# Improving a minibinder against PhnB

The target is the PhnB protein from Alphaproteobacteria.

Target sequence: MHIHTYLNFNGRADEAIEFYKRALGATVVRLMRYKDNPQSGMGQPVADPDKVMHAELRIGETTLLASDGGCREVSGFEGVSLSLFVSDDIEAGRVFAALAEGGQVQMPLTPTFFSSGFGMLTDRLGISWMVMTQCGSGAR

Starting binder sequence: GEELEEFEEELEEAEEEFEELAAAAETAEELEEAEFEMLARAMEVFQEARRFRRRNRGTADAREADRQLRRFMRAFERIMREVNRRLRNQ

The two are predicted to dock like this:
């Protein structure tokens, strides 16, 4: 049984994909655009044919699903955070700085009782992140 | 404006709460609880700041709120580091 996060980037999915490739080493497993489906847009509000209808990213051991969605509703990532566990403080520092580029740091990486490096940020795509050094294997 | 003043008051209240939590904590368990309580309150502040920025984008009030938020984040980091330092010395 698995959970995969699905994010609607509302027209910015290509930007998000390139950003996460650089910041997190994401690999693109699948990418489908509206133009790849000749039935898309028939009798419906037309999405930009070049926008992302469905994407699958692999980030470490997890899958992130993304699209631009055909809906223009108010979208937000409020009340949700993605928790990124990294193996050591050096890697935590690298990914935190990369994710923070163009975004806003809320808490810089700081020691807490549960992690040698815990930080919070909102990235330039509006995703809230908690980045923390994984202590489980080292704490033993 | 008035919305900005309310936001600034909330930042001050949260910072005072952090100082009180840190001052009241004496045992290792109390220090750990203080870290969690400060993190929970800070996350609430960050969500409110995000909503304020969205409502006031491009204004002088948004820029001032951002400056006040940065000051708050420095105080939050300072107090969190002090609590953690005390915890490590338990």
């Amino acid at each position: 049984m698995h959970i995969h996060t699905y994010l609607n980037f509302n027209g910015r999915a290509d930007e998000a994909i390139e950003f996460y490739k650089r910041a997190l080493g994401a690999t693109v497993v699948r990418l489908m655009r509206y133009k790849d489906n000749p039935q898309s847009g028939m009798g419906q509000p037309v999405a930009d044919p070049d926008k992302v209808m469905h994407a699958e990213l692999r980030i470490g051991e997890t899958t992130l699903l993304a699209s631009d969605g055909g809906c223009r509703e108010v979208s937000g990532f409020e009340g949700v955070s993605l928790s990124l566990f990294v193996s050591d403080d050096i890697e935590a520092g690298r990914v935190f700085a990369a994710l923070a580029e163009g975004g806003q740091v809320q808490m810089p990486l700081t020691p807490t009782f549960f992690s040698s490096g815990f930080g919070m940020l909102t990235d330039r795509l509006g995703i809230s992140w908690m980045v923390m050094t994984q202590c489980g294997s080292g704490a033993r | 404006g008035e919305e900005l003043e309310e936001f600034e008051e909330e930042l001050e209240e949260a910072e005072e709460e952090f100082e009180e939590l840190a001052a009241a904590a004496e045992t290792a368990e109390e220090l750990e609880e203080a870290e969690f309580e400060m993190l929970a309150r800070a996350m609430e502040v960050f969500q409110e700041a995000r909503r304020f920025r969205r409502r006031n984008r491009g204004t002088a009030d948004a820029r001032e709120a951002d400056r006040q938020l940065r000051r708050f984040m420095r105080a939050f980091e300072r107090i969190m580091r002090e609590v953690n330092r005390r915890l490590r010395n338990q």

All structures and outcomes here are computed predictions, unconfirmed by experiment.

## 1. F46L/R54A/E77P

Problem: Compared with the starting design, does the F46L/R54A/E77P variant improve predicted binding?

Solution: No, predicted binding declines sharply. Originally, binder F46 and R54 in helix 2 meet target Q106/M120 and E78 respectively, while binder E77 in helix 3 touches target P108. The variant cannot be placed reliably. Alanine cannot keep arginine's salt bridge, and proline may distort helix 3.

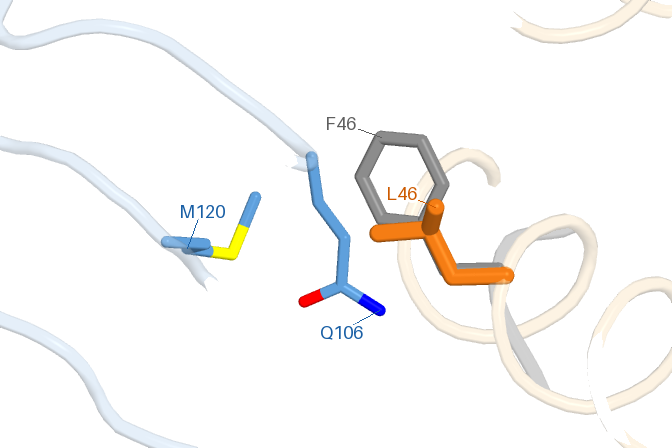
F46L overlaid on the earlier pose, with the old side chain gray, the new orange, and target Q106 and M120 blue. Here and below, any dashes link polar atoms that lie close in one sampled model; the description keeps to bonds found in a majority of the models.

## 2. Q47H/R50K

Problem: Is Q47H/R50K likely to hurt the interaction?

Solution: No, it should help greatly. In helix 2, binder Q47 only grazes target G79, whereas histidine nestles against target loop residues E78–V80 and hydrogen-bonds to target S81 and the G79 backbone. Lysine keeps arginine's hydrogen bonds to target G126 and S128 and adds the F77 backbone. Better anchoring of this loop probably explains the gain. Both replacements carry forward.

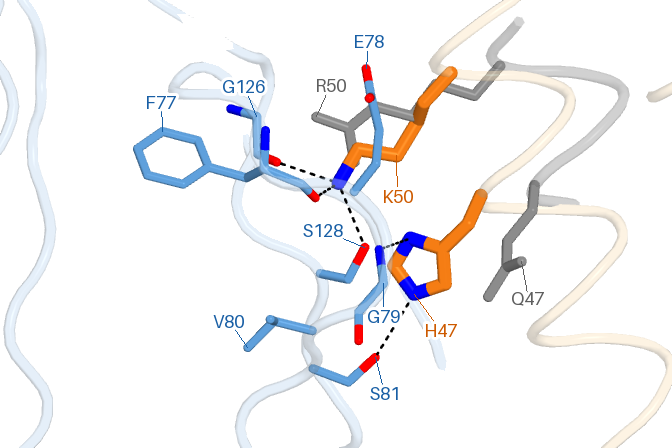
Q47H/R50K beside target F77–S81, G126 and S128.

## 3. E35K/F46N/E77Y

Problem: What happens to binding in the E35K/F46N/E77Y variant?

Solution: It likely drops steeply, and no dependable pose emerges. Possible causes are the reversed charge beside target F113, a polar asparagine facing hydrophobic target M120, and a bulky tyrosine beside target P108.

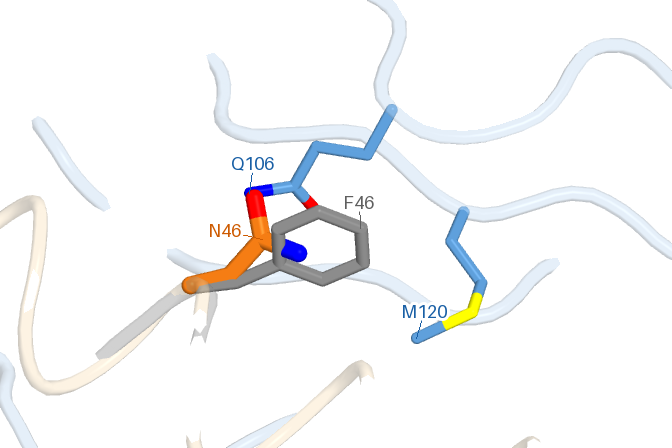
F46N overlaid on the earlier pose, near target Q106 and M120.

## 4. R81S/N84M

Problem: Is R81S/N84M predicted to bind better than the best design so far?

Solution: No, predicted binding is far weaker. In helix 3, the short serine loses arginine's contact with target T110. Methionine touches target P111 and T112 but cannot reproduce asparagine's hydrogen bond to the P111 backbone. Either loss may loosen the hold on this loop.

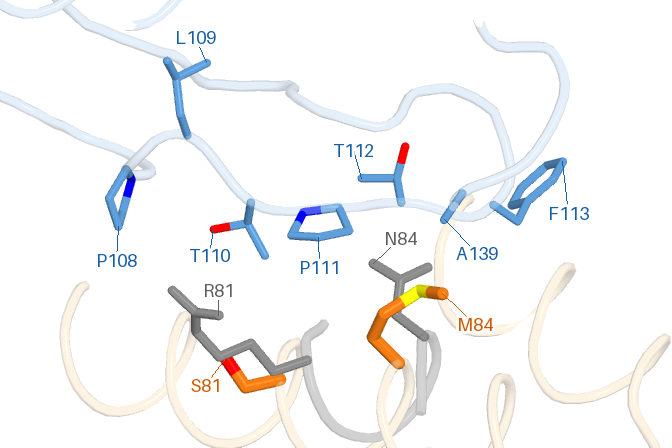
R81S/N84M along target P108–F113.

## 5. L39I/F46I

Problem: Is L39I/F46I likely to weaken the interaction?

Solution: No, it probably stays about the same. In helix 2, binder I39 retains leucine's contacts with target F114 and F118. Binder I46 keeps target Q106 but loses M120, which small gains along the target's P111–F113 loop may offset. The variant is not kept.

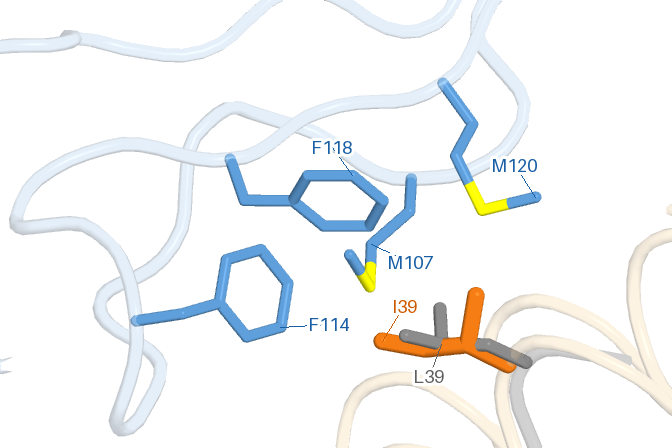
L39I near target M107, F114, F118 and M120.

## 6. E35Q/E77Q

Problem: How does binding respond to E35Q/E77Q?

Solution: It likely goes down. Both replacements remove a negative charge, and binder Q35 and Q77 gain hydrogen bonds to the target backbone at F113 and Q106 respectively. Binder F76 loses target M120, but the contacts do not clearly explain the decline.

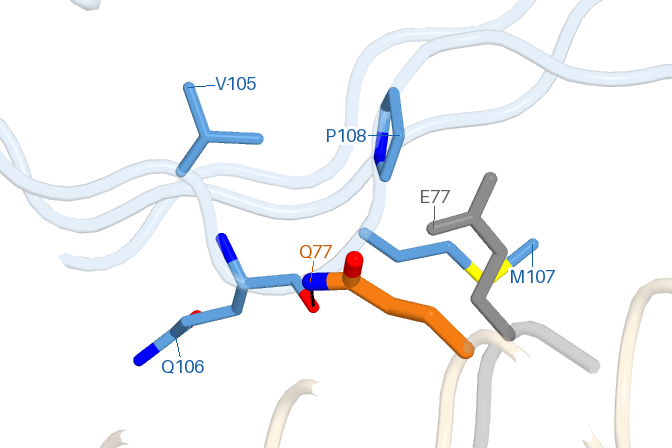
E77Q beside target V105–P108.

## 7. F36S/F46I

Problem: Does F36S/F46I improve predicted binding over the best design so far?

Solution: Yes, predicted binding improves. In helix 2, serine largely gives up phenylalanine's packing against target F113 and F114, while isoleucine retains target Q106 and M120. Binder E35 gains a hydrogen bond to the target F113 backbone, and binder L87 now touches that residue. Removing bulk may let the loop settle, though neither replacement is isolated. Both carry forward.

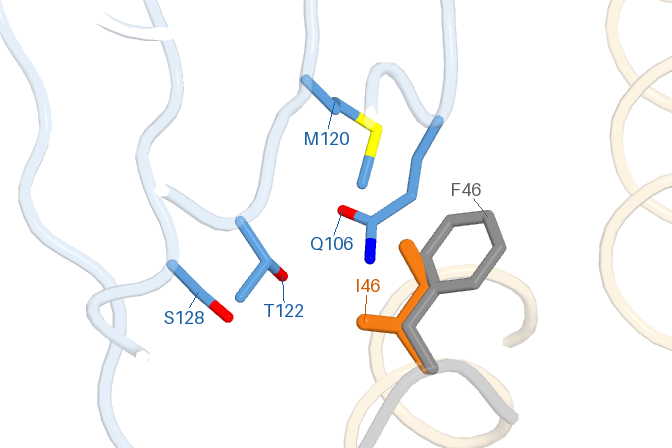
F46I near target Q106, M120, T122 and S128.

## 8. E32Q/E77D

Problem: Is E32Q/E77D likely to harm the interaction?

Solution: Yes, it likely does. Binder positions 32 (helix 2) and 77 still touch target F113 and P108 respectively. Binder N84 loses target T112, but the contacts otherwise offer little explanation.

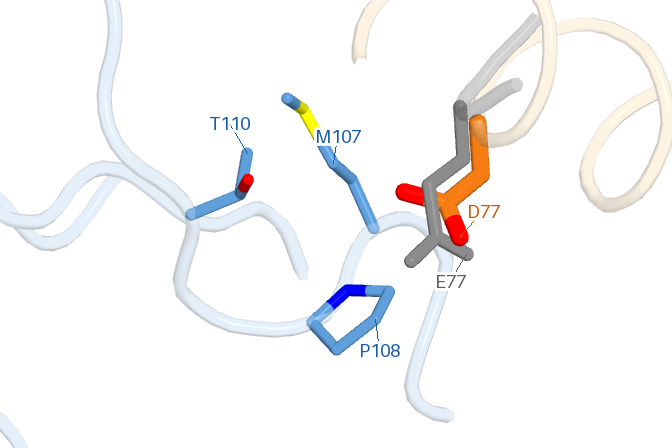
E77D near target M107, P108 and T110.

## 9. E35Q/L39I/E77Q

Problem: What happens to binding with E35Q/L39I/E77Q?

Solution: It likely stays put. These similarly sized replacements keep their partners, and binder Q35 adds target T112. Contacts lost by binder R81, N84 and L87 may cancel any benefit. The variant is set aside.

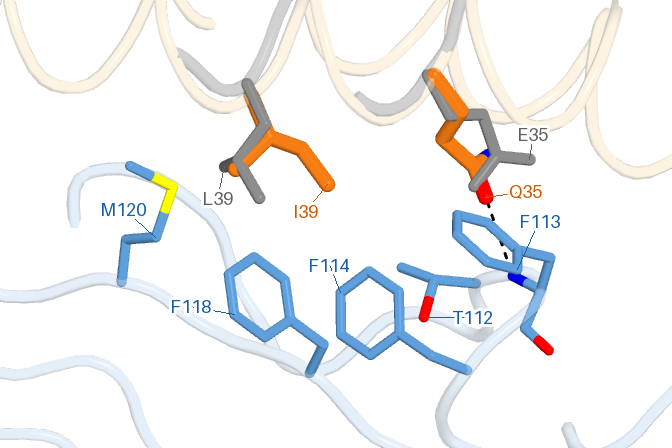
E35Q/L39I beside target T112–F114 and F118.

## 10. S36M/K50H

Problem: Is S36M/K50H predicted to outperform the best design so far?

Solution: No, predicted binding falls sharply. Methionine restores packing against target F113, but histidine loses lysine's hydrogen bonds to target F77, G126 and S128, and the binder shifts. A shorter, mostly neutral ring probably cannot substitute for lysine's flexible, charged tip.

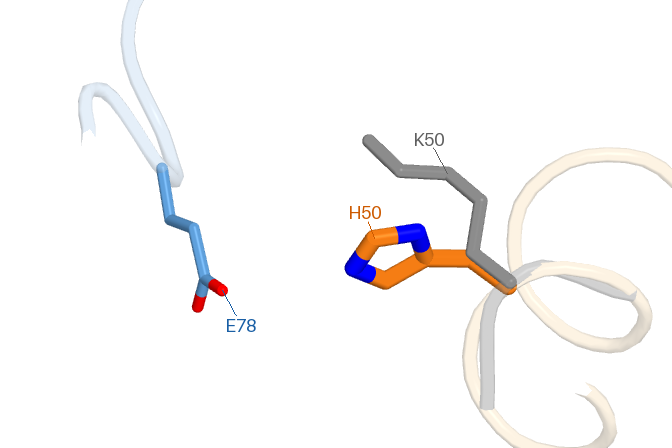
K50H near target E78, with the old binder overlaid on the new pose.

## 11. H47Q/E77R

Problem: Would H47Q/E77R be expected to hurt the interaction?

Solution: Yes, it likely hurts badly. Glutamine loses histidine's hydrogen bonds to target G79 and S81, the binder moves, and its K50 loses its hold on the target backbone. Arginine adds contacts with target L109 and T110, apparently without compensating.

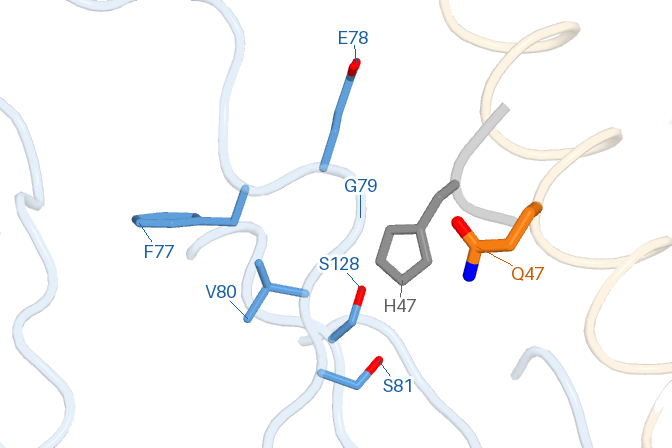
H47Q beside target F77–S81 and S128.

## 12. L39V/I46S

Problem: What does L39V/I46S do to binding?

Solution: It likely lowers binding greatly. Valine keeps target F118 but loses F114, while serine loses target M120 and only brushes Q106. The binder shifts, suggesting that these smaller side chains underfill the hydrophobic patch.

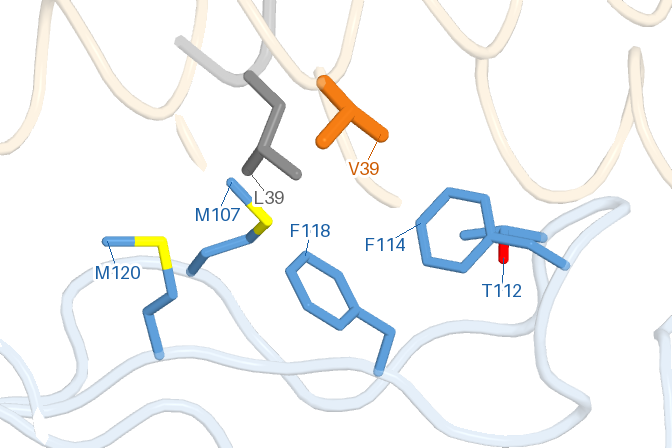
L39V near target M107, F114, F118 and M120.

## 13. E35Q/L39I/M80L

Problem: Does E35Q/L39I/M80L raise predicted binding above the best design so far?

Solution: No, predicted binding is on a par. Binder Q35 adds target T112, and binder I39 keeps leucine's partners. In helix 3, binder L80 meets target M107, whereas methionine only skims target T112. Losses at binder R81, N84 and L87 may balance these gains. The variant is not adopted.

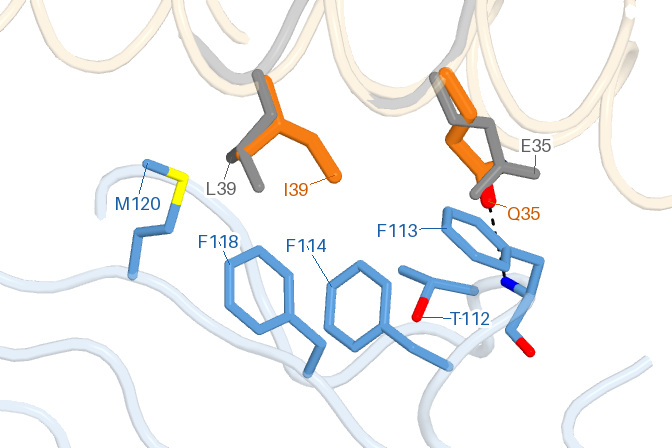
E35Q/L39I near target T112–F114, F118 and M120.

## 14. E35F/H47L

Problem: Is E35F/H47L likely to damage the interaction?

Solution: Yes, the predicted damage is large. Phenylalanine spreads across target T112–F114 but forfeits glutamate's hydrogen bond to the backbone. Leucine retains only target E78 among histidine's partners. Nonpolar packing seems a poor substitute for hydrogen bonds to these loops.

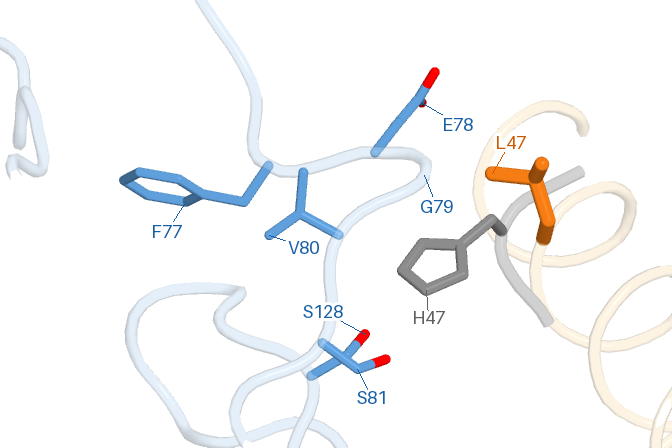
H47L beside target F77–S81 and S128.

## 15. E35A/L39M/R54F

Problem: What happens to binding in the E35A/L39M/R54F variant?

Solution: It likely plummets, and the binder's placement becomes uncertain. Alanine cannot keep the hydrogen bond to target F113, nor phenylalanine the salt bridge to target E78. Methionine may also fit differently against target F114 and F118.

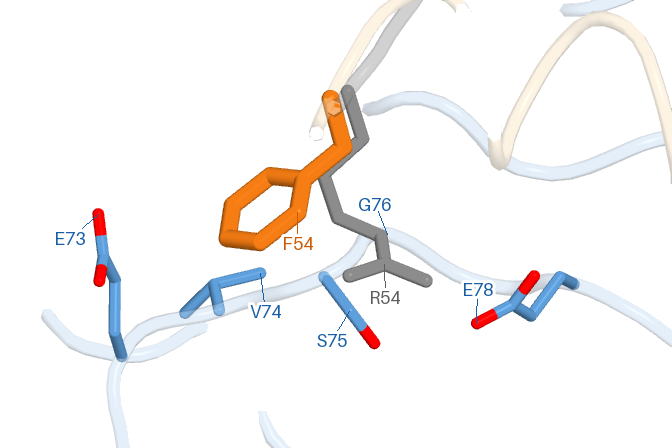
R54F near target E73–G76 and E78.

## 16. E32Y/R51H

Problem: Is predicted binding stronger with E32Y/R51H than in the best design so far?

Solution: No, it is predicted to be much weaker. Tyrosine keeps glutamate's contact with target F113, but histidine in helix 2 loses arginine's contact with target E78. The binder shifts, and its H47 loses the hydrogen bond to target G79. Less positive charge beside the acidic target E78 may contribute.

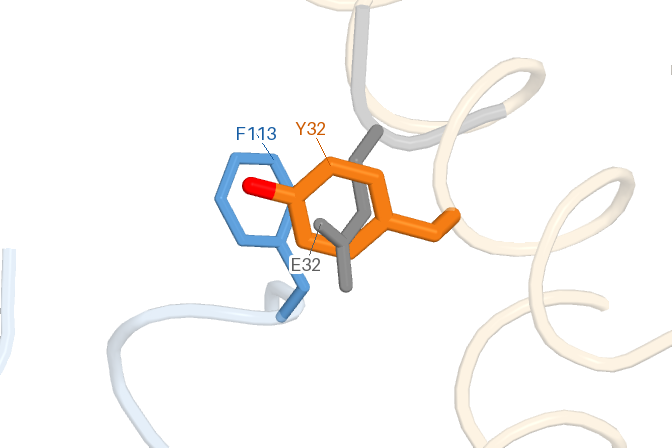
E32Y beside target F113.

## 17. L39I/E77Q/M80L

Problem: Is L39I/E77Q/M80L likely to hurt the interaction?

Solution: No, it should help. Binder I39 keeps target F114 and F118. Binder Q77 retains target P108 and adds a hydrogen bond to target T110, while both it and binder L80 gain contact with target M107. Covering that methionine together may matter, since variants 9 and 13, each with E35Q instead of one of these two replacements, show no gain. All three replacements carry forward.

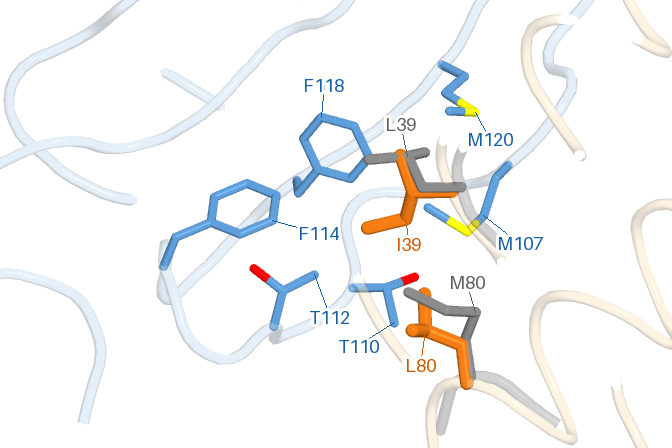
L39I/M80L near target M107, T110, F114 and F118.

## 18. R54W/M73Q

Problem: How does binding change with R54W/M73Q?

Solution: It likely falls steeply, leaving no trustworthy pose. Tryptophan cannot form arginine's salt bridge with target E78, and glutamine in helix 3 may disturb the packing methionine provides against target Q106.

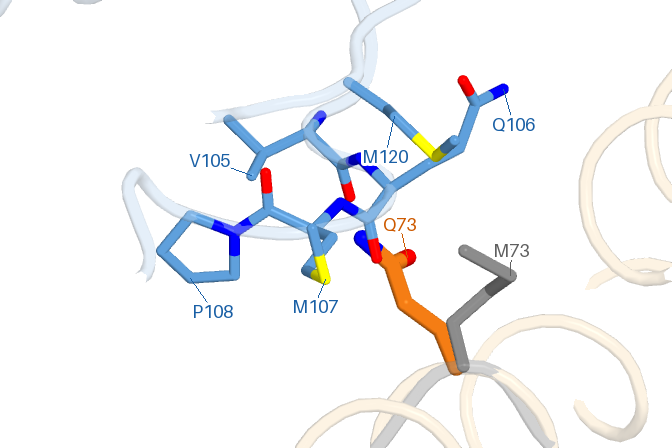
M73Q overlaid on the earlier pose, near target V105–P108 and M120.

## What this target wants

The best design overall is variant 17, which carries F36S/L39I/F46I/Q47H/R50K/E77Q/M80L. It has a confidently modelled interface and is predicted to bind far better than the start.

Final sequence: GEELEEFEEELEEAEEEFEELAAAAETAEELEEAESEMIARAMEVIHEAKRFRRRNRGTADAREADRQLRRFMRAFQRILREVNRRLRNQ

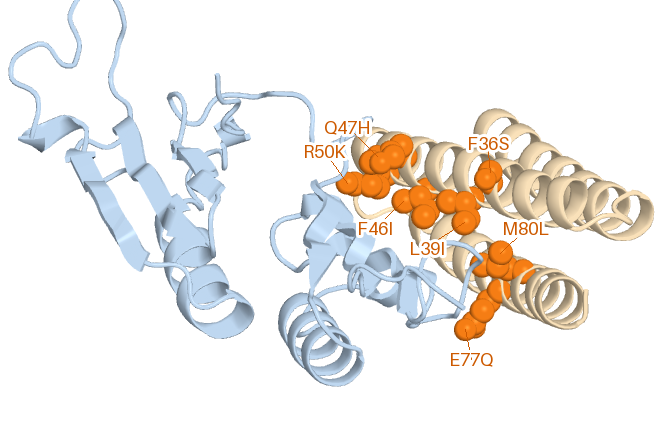
The final complex, with the target pale blue, the binder pale orange and side chains that differ from the start as orange spheres.

The predictions favor a hydrophobic center: binder I39, M43, I46, F76 and L80 cover target M107, F114, F118, M120 and M130. Polar anchors flank it. On one side, binder H47 and K50 hydrogen-bond to the target's F77–S81 loop and neighboring strand, while binder R51 and R54 place positive charge beside target E78. On the other, binder E35 and Q77 hydrogen-bond to target F113 and T110, with binder R81 and N84 lining the same loop. A small serine suffices at binder position 36.

The predictions disfavor variants that put small polar residues at binder position 46, replace H47, shorten K50 to histidine, remove the arginines facing target E78, or introduce proline into helix 3. Because every variant combines replacements, these preferences for individual positions remain inferences.